Q: The target is the CRISPR-associated endoribonuclease Cas2 from Syntrophoarchaeum.

Target sequence: MKNDRLIFVAYDIKDDKIRTKVSRRLVYYGLVRVQFSLFRGYIPTKDKTILEEELRELVDESKDKIHIIELCKVCKDKIRTIGDVPPPTPQHLIV

Starting minibinder: SEIERLEARIRDHESAIEALERIERILEEAAAEAAEDGDDGDSPDDIEEIEENREEFRAVREFFQGSLQELMREYDDLVREARHH

Predicted structure:
Amino acid sequence: MKNDRLIFVAYDIKDDKIRTKVSRRLVYYGLVRVQFSLFRGYIPTKDKTILEEELRELVDESKDKIHIIELCKVCKDKIRTIGDVPPPTPQHLIV
Amino acid sequence: SEIERLEARIRDHESAIEALERIERILEEAAAEAAEDGDDGDSPDDIEEIEENREEFRAVREFFQGSLQELMREYDDLVREARHH
Repeated sequence: MKNDRLIFVAYDIKDDKIRTKVSRRLVYYGLVRVQFSLFRGYIPTKDKTILEEELRELVDESKDKIHIIELCKVCKDKIRTIGDVPPPTPQHLIV
Repeated sequence: SEIERLEARIRDHESAIEALERIERILEEAAAEAAEDGDDGDSPDDIEEIEENREEFRAVREFFQGSLQELMREYDDLVREARHH
């Protein structure tokens, strides 16, 4: 969509149950795993805000770290030109 | 075992660091290309934006590198304890 942001989410979470919940939420929003603790993908601006709030509620910031990096508009174009970003995961709303 | 768990976390950190380094190199190349081309439609504000974004990835990579060092120390301690006699 026109307001999609390209983000990377990196985390270091000790508790297996919390780690699983975090990874499931990232997949729910259509992010793709790059490696065990690193995801990337396109997300609408509204969903990015909601995701950030959900992740803050899931983790204990004194023990765990989650980093969310949005790729800048110019950077997004350069990365796509080099062909280094996977295609966005399709989201189909079926009721 | 805890040793196997630490080995897995070490491998995960190493993989994250490699991925972040690749992103940093892509952004470094992009900034260099933008500066080299001059008038190719990229503004000085665009180059600064690329460099700021690259610094965000660098900060995360440095975090993982610090965490990796701690994991490796924990791993070495556990291996040494297991071999103690």

A: All structures and outcomes here are computed rather than measured, so real binding may differ.

Q: What does Arg9→Thr do to the binder?

A: The calculation disfavors it. Arg9, on the first helix, forms a salt bridge with target Asp12 and lies against Lys14. The shorter threonine holds neither, and binder Ser67 also loses its hydrogen bond to that aspartate. Reach may matter here.

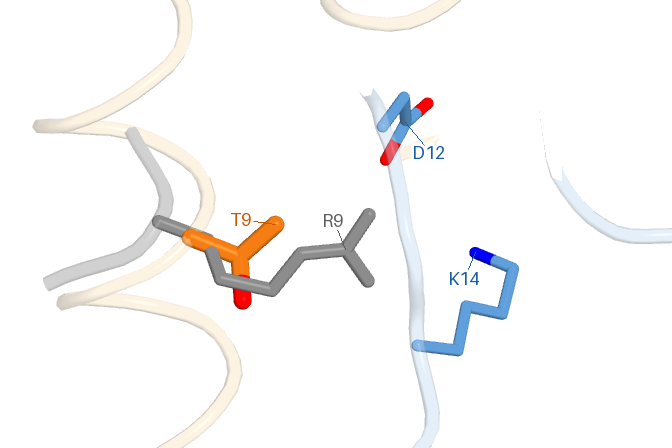
Arg9→Thr beside target Asp12 and Lys14, with the old side chain gray, the new one orange and target residues blue. Dashes in these pictures mark polar contacts in a single prediction; the text goes by what most predictions agree on, which may be fewer bonds.

Q: And Ser67→Ala, on the second helix?

A: The calculation is indifferent. Without the hydroxyl, the hydrogen bond to target Asp12 dwindles to a faint contact, so that bond seems dispensable. The starting design remains the incumbent.

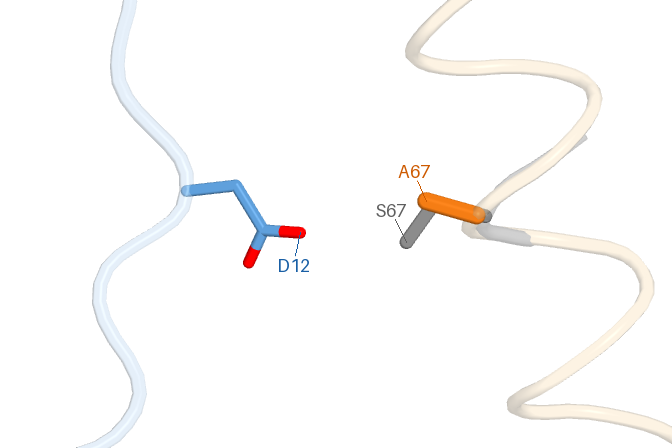
Ser67→Ala near target Asp12.

Q: How does Ile26→Val fare?

A: It ties with the incumbent and is not kept. Though a carbon smaller, valine retains isoleucine's hydrophobic contacts with target Ile79 and Ile82, and also meets Lys78.

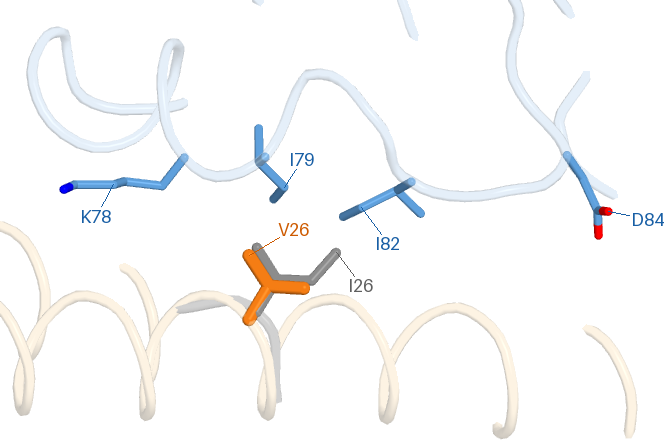
Ile26→Val with target Lys78, Ile79 and Ile82.

Q: What about Phe57→Tyr?

A: This mutant is strongly disfavored. Phe57, on the second helix, rests on target Phe8, Ile69 and Leu71. With tyrosine, the binder cannot be placed reliably, so its new contacts are unknown. Plausibly the hydroxyl finds no room or partner in that nonpolar patch.

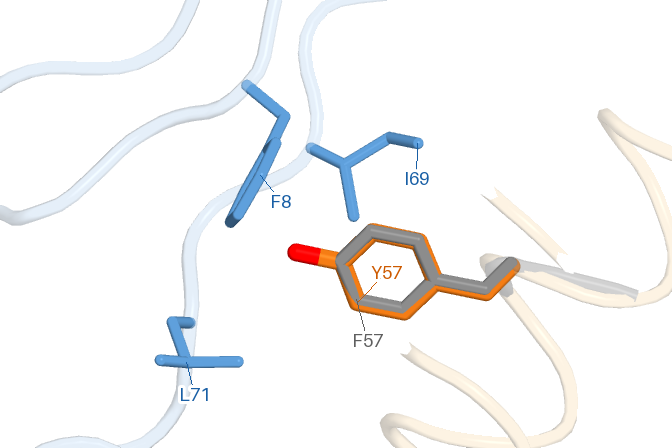
Phe57→Tyr with target Phe8, Ile69 and Leu71.

Q: What comes of Ala30→Leu/Glu56→Pro/Phe63→Tyr?

A: The calculation favors it, making it the incumbent. Leu30 keeps alanine's contact with target Lys78 and extends to Ile79. Pro56 touches Ile69, as glutamate does. Tyr63 retains the ring's contacts with target Asp12, Lys65 and His67 while adding a hydrogen bond to the aspartate, a natural partner for a hydroxyl. Binder Ala19 also meets target Gln35. No single mutation can be credited.

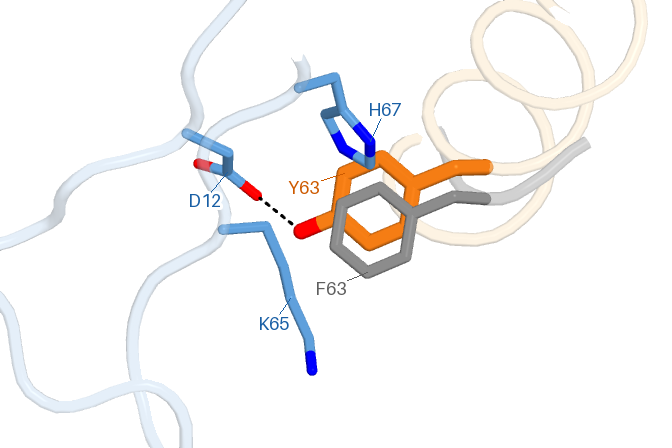
Phe63→Tyr with target Asp12, Lys65 and His67.

Q: How about Asp46→Glu?

A: It is neither favored nor disfavored. Either acid sits against target Val74. Binder Ser15 gains contact with target Gln35, while Leu30 loses target Ile79 and Asp42 loses its salt bridge to target Lys78. The incumbent stays.

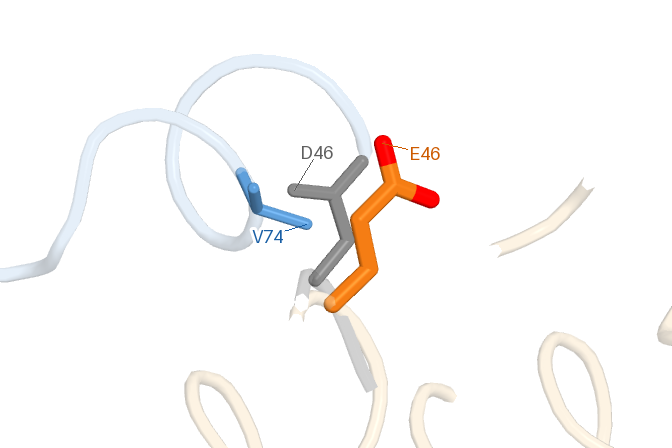
Asp46→Glu beside target Val74.

Q: What happens with Arg5→Gly/Ala19→Val/Phe64→Lys?

A: The combination is disfavored. Position 5 has no lasting contact either way, and Val19 trades target Gln35 for Val34 and Leu38. Where Phe64 covers target Ala10, lysine makes a salt bridge with Asp12 and hydrogen bonds to Ser37 and the Tyr11 backbone. The binder's own Asp12 gains bonds to the backbone of target Phe36 and Ser37. However, binder Arg9 leaves target Asp12 and Lys14 and approaches the like-charged Arg19. The new polar bonds may not repay those losses, though the cause is not isolated.

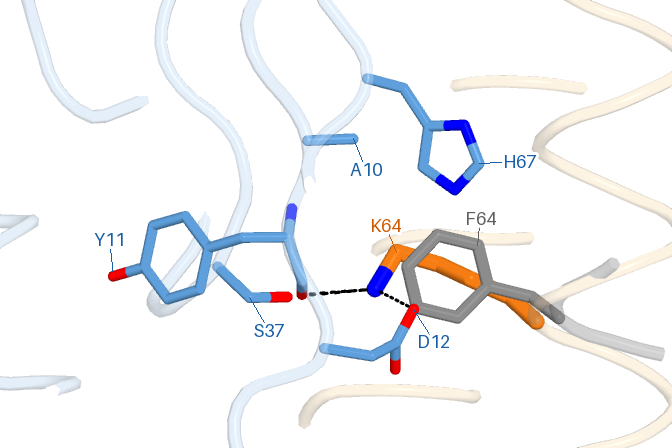
Phe64→Lys with target Ala10, Tyr11, Asp12 and Ser37.

Q: And Leu27→Phe/Asn53→Val/Tyr63→Trp?

A: The calculation disfavors this heavily. Phe27 adds target Ile79 and Ile82 to leucine's Leu71 and Cys75. Val53 keeps only Cys75, giving up asparagine's contact with Leu71 and its hydrogen bonds to the Glu70 and Cys72 backbone. Trp63 gains target Tyr11 but drops the hydrogen bond to Asp12. Binder Arg9 and Leu30 also lose target Lys14 and Ile79, respectively. Crowding or lost bonds could be responsible.

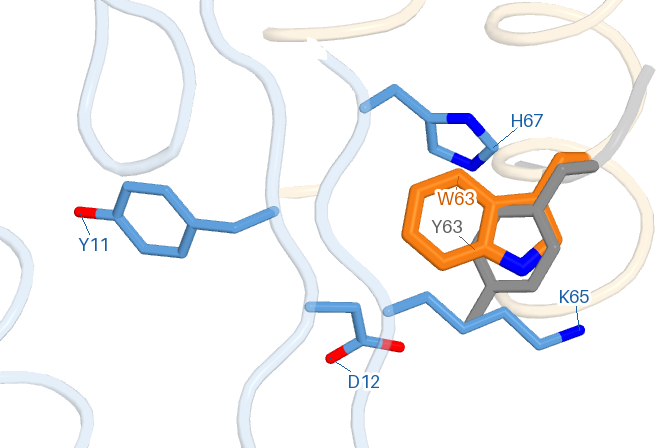
Tyr63→Trp with target Tyr11, Asp12, Lys65 and His67.

Q: What is the effect of Glu18→Met?

A: The outcome is essentially unchanged. Neither side chain engages the target steadily from this first-helix position, and neighboring Ala19 slips off target Gln35. Glu18 stays.

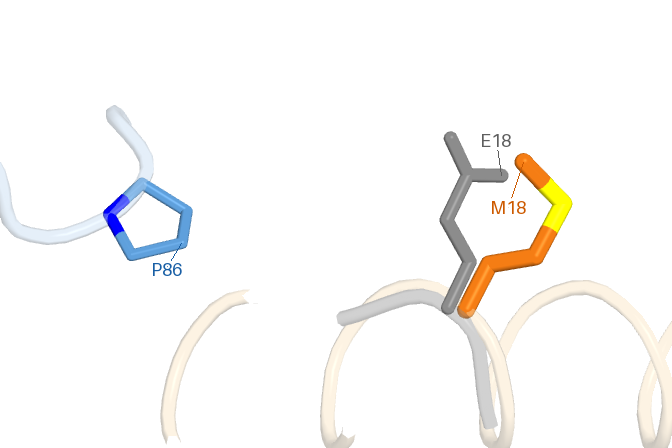
Glu18→Met with target Pro86.

Q: How does Ala16→Val do?

A: It is favored and becomes the incumbent. Alanine makes no steady contact, whereas valine reaches target Ser37, and binder Ser15 settles against target Gln35. The two extra methyl groups probably fill a small gap beside the first helix.

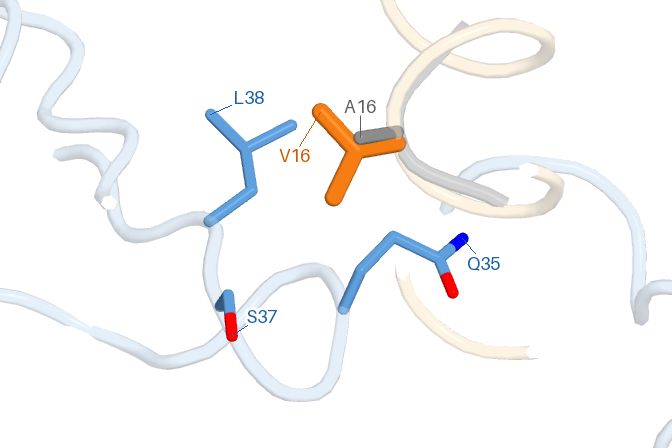
Ala16→Val with target Gln35, Ser37 and Leu38.

Q: What about Val60→Ile?

A: The calculation disfavors it. Both side chains touch target His67 and Ile69, so the contacts offer no explanation. Perhaps the extra carbon is too much for a snug site.

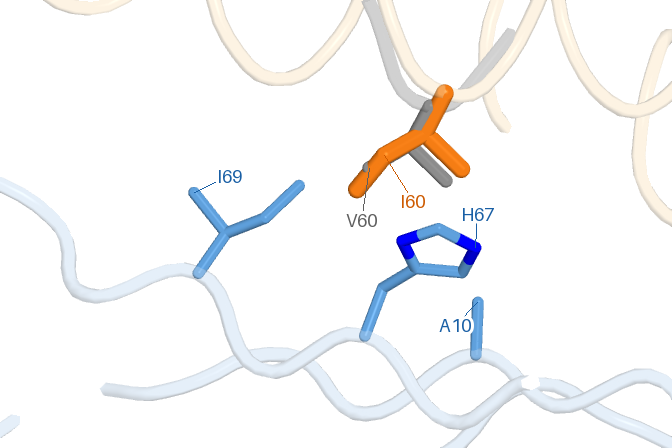
Val60→Ile with target Ala10, His67 and Ile69.

Q: And Arg9→Lys?

A: It comes out level, and arginine stays. Lysine loses the salt bridge to target Asp12 and sits near the like-charged Lys14, while binder His13 loses its hydrogen bond to the aspartate. The bridge alone therefore seems not to explain threonine's result; length or positive charge may be what counts.

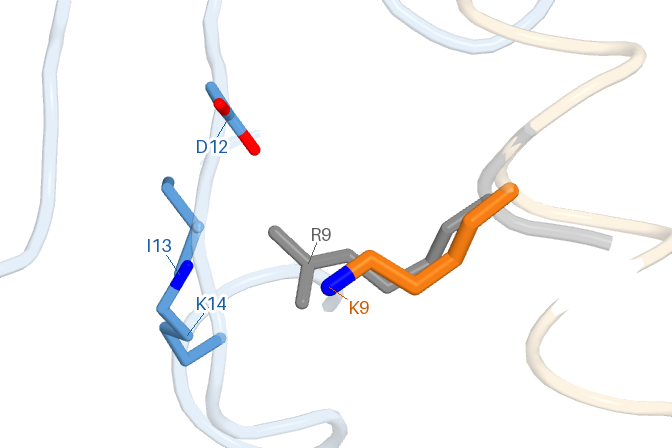
Arg9→Lys with target Asp12, Ile13 and Lys14.

Q: What does Arg11→Leu/Glu14→Ile/Ser15→Gly do?

A: The calculation shows no preference, so none is adopted. Positions 11 and 14 hold no target residue before or after. Glycine only grazes serine's partner, target Gln35, but binder Val16 picks up that contact and binder Asp12 closes on target Ser37, perhaps compensating.

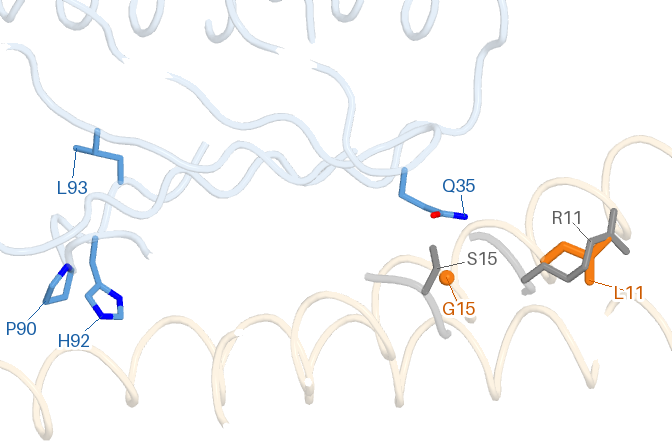
Ser15→Gly and Arg11→Leu with target Gln35, Pro90, His92 and Leu93.

Q: How does Asn53→Lys fare?

A: This mutation is disfavored. Lysine still touches target Cys72 and Cys75 but forfeits Leu71 and the backbone hydrogen bonds, and binder Leu30 loses target Ile79. A long, charged side chain may fit poorly so close to the target's backbone.

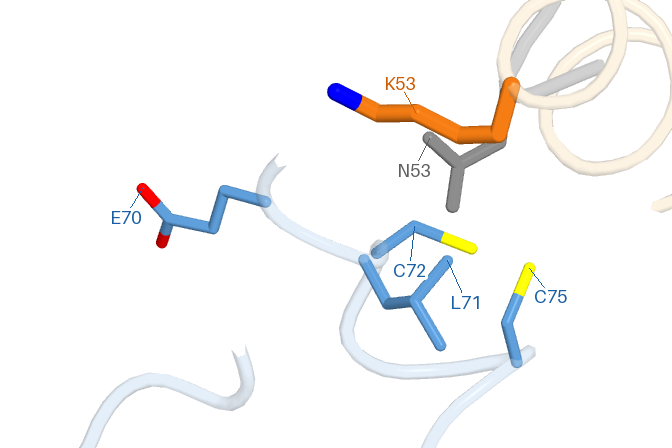
Asn53→Lys with target Glu70, Leu71, Cys72 and Cys75.

Q: What about Arg5→Asn/Ser15→Thr/Ala19→Leu?

A: It draws even with the incumbent and is set aside. Asn5 gives up the salt bridge Arg5 now makes with target Asp16. Thr15 keeps Gln35, and Leu19 firms up alanine's glancing contact with Leu38. Binder Asp12 and Val16 also engage target Gln35, so gains and losses may cancel.

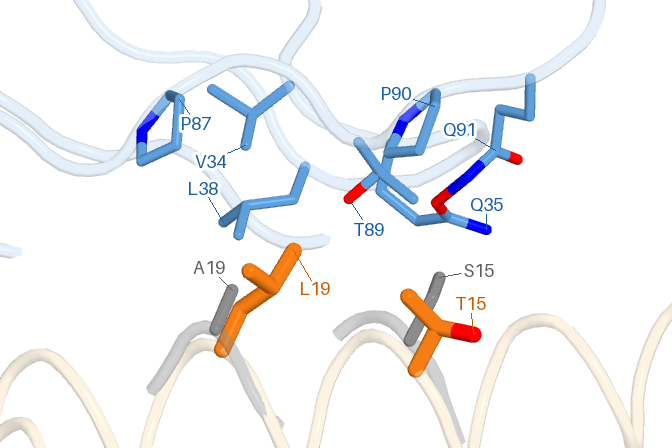
Ala19→Leu and Ser15→Thr with target Val34, Gln35 and Leu38.

Q: And Arg11→Glu?

A: Reversing this charge is neither favored nor disfavored, probably because neither residue has a steady target partner. Binder Leu30 loses target Ile79, at no evident cost. Arg11 stays.

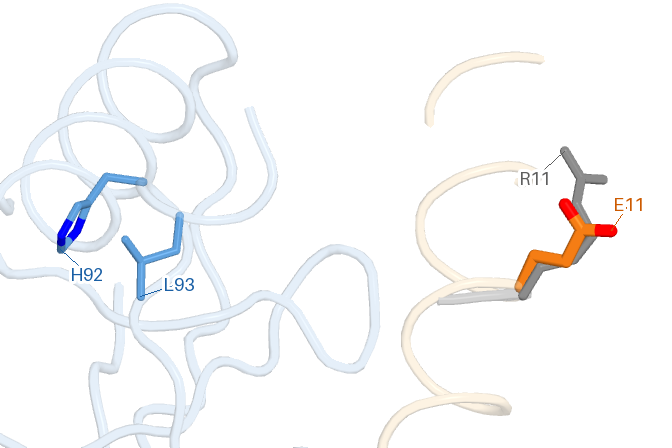
Arg11→Glu with target His92 and Leu93.

Q: What comes of Glu14→His/Ser15→Asn/Arg22→Val?

A: Another tie leaves the incumbent in place. Position 14 remains unengaged, and Asn15 meets target Gln35 as serine does. Val22 rests on target Pro88, whereas arginine brushes Pro87, and binder Leu30 loses target Ile79. This edge of the interface appears tolerant.

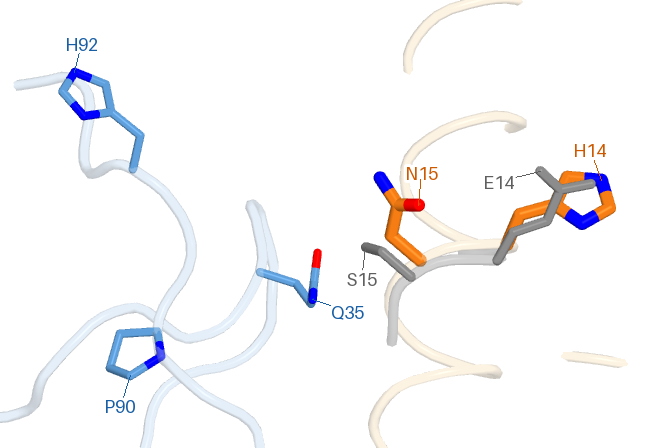
Ser15→Asn and Glu14→His with target Gln35, Pro90 and His92.

Q: How about Asn53→Ser?

A: The calculation rates it about equal, and asparagine stays. Serine loses the backbone hydrogen bonds and only skims target Cys72 and Cys75, while binder Leu30 again loses target Ile79. Those bonds thus seem optional, suggesting that lysine's penalty comes from bulk or charge.

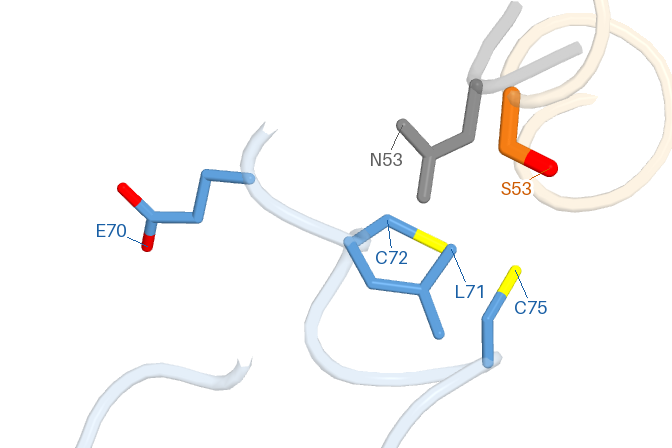
Asn53→Ser with target Glu70, Leu71, Cys72 and Cys75.

Q: Which design is best overall?

A: The one carrying Ala16→Val/Ala30→Leu/Glu56→Pro/Phe63→Tyr. The calculation strongly favors it over the start and predicts its interface with confidence.

Final sequence: SEIERLEARIRDHESVIEALERIERILEELAAEAAEDGDDGDSPDDIEEIEENREPFRAVREYFQGSLQELMREYDDLVREARHH

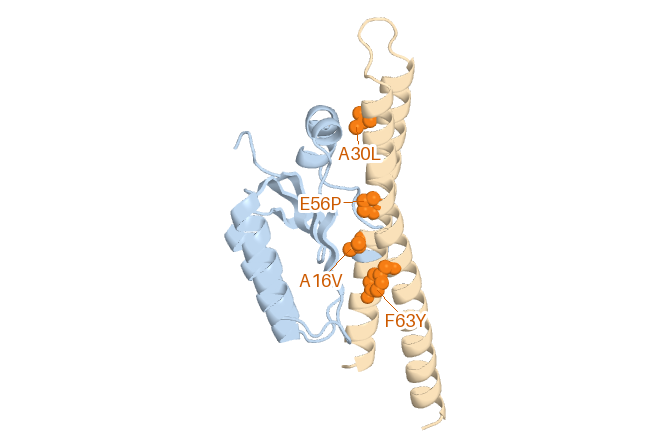
The whole final complex, with the target pale blue, the binder pale orange and side chains that differ from the start as orange spheres.

Q: What does this target want from a binder?

A: The predictions favor closely fitted hydrophobic side chains: Phe57 on target Phe8, Ile69 and Leu71, Val60 against His67 and Ile69, and Val16 beside Ser37. Binder Ile23, Ile26, Leu27, Leu30 and Ile50 extend the interface along the target helix from Val74 to Ile82, with valine also acceptable at 26.

Around target Asp12, they favor a long, positive residue at binder position 9. Tyr63 and Phe64 sit there too, though their support, like Leu30's, comes only from combined mutations. Position 53 suits a small polar residue, asparagine or serine, while 11, 14, 15 and 18 appear permissive.

The predictions argue against tyrosine at 57 above all, and against isoleucine at 60, lysine at 53 and threonine at 9. Extra hydrogen bonds or larger side chains do not by themselves promise better predicted binding.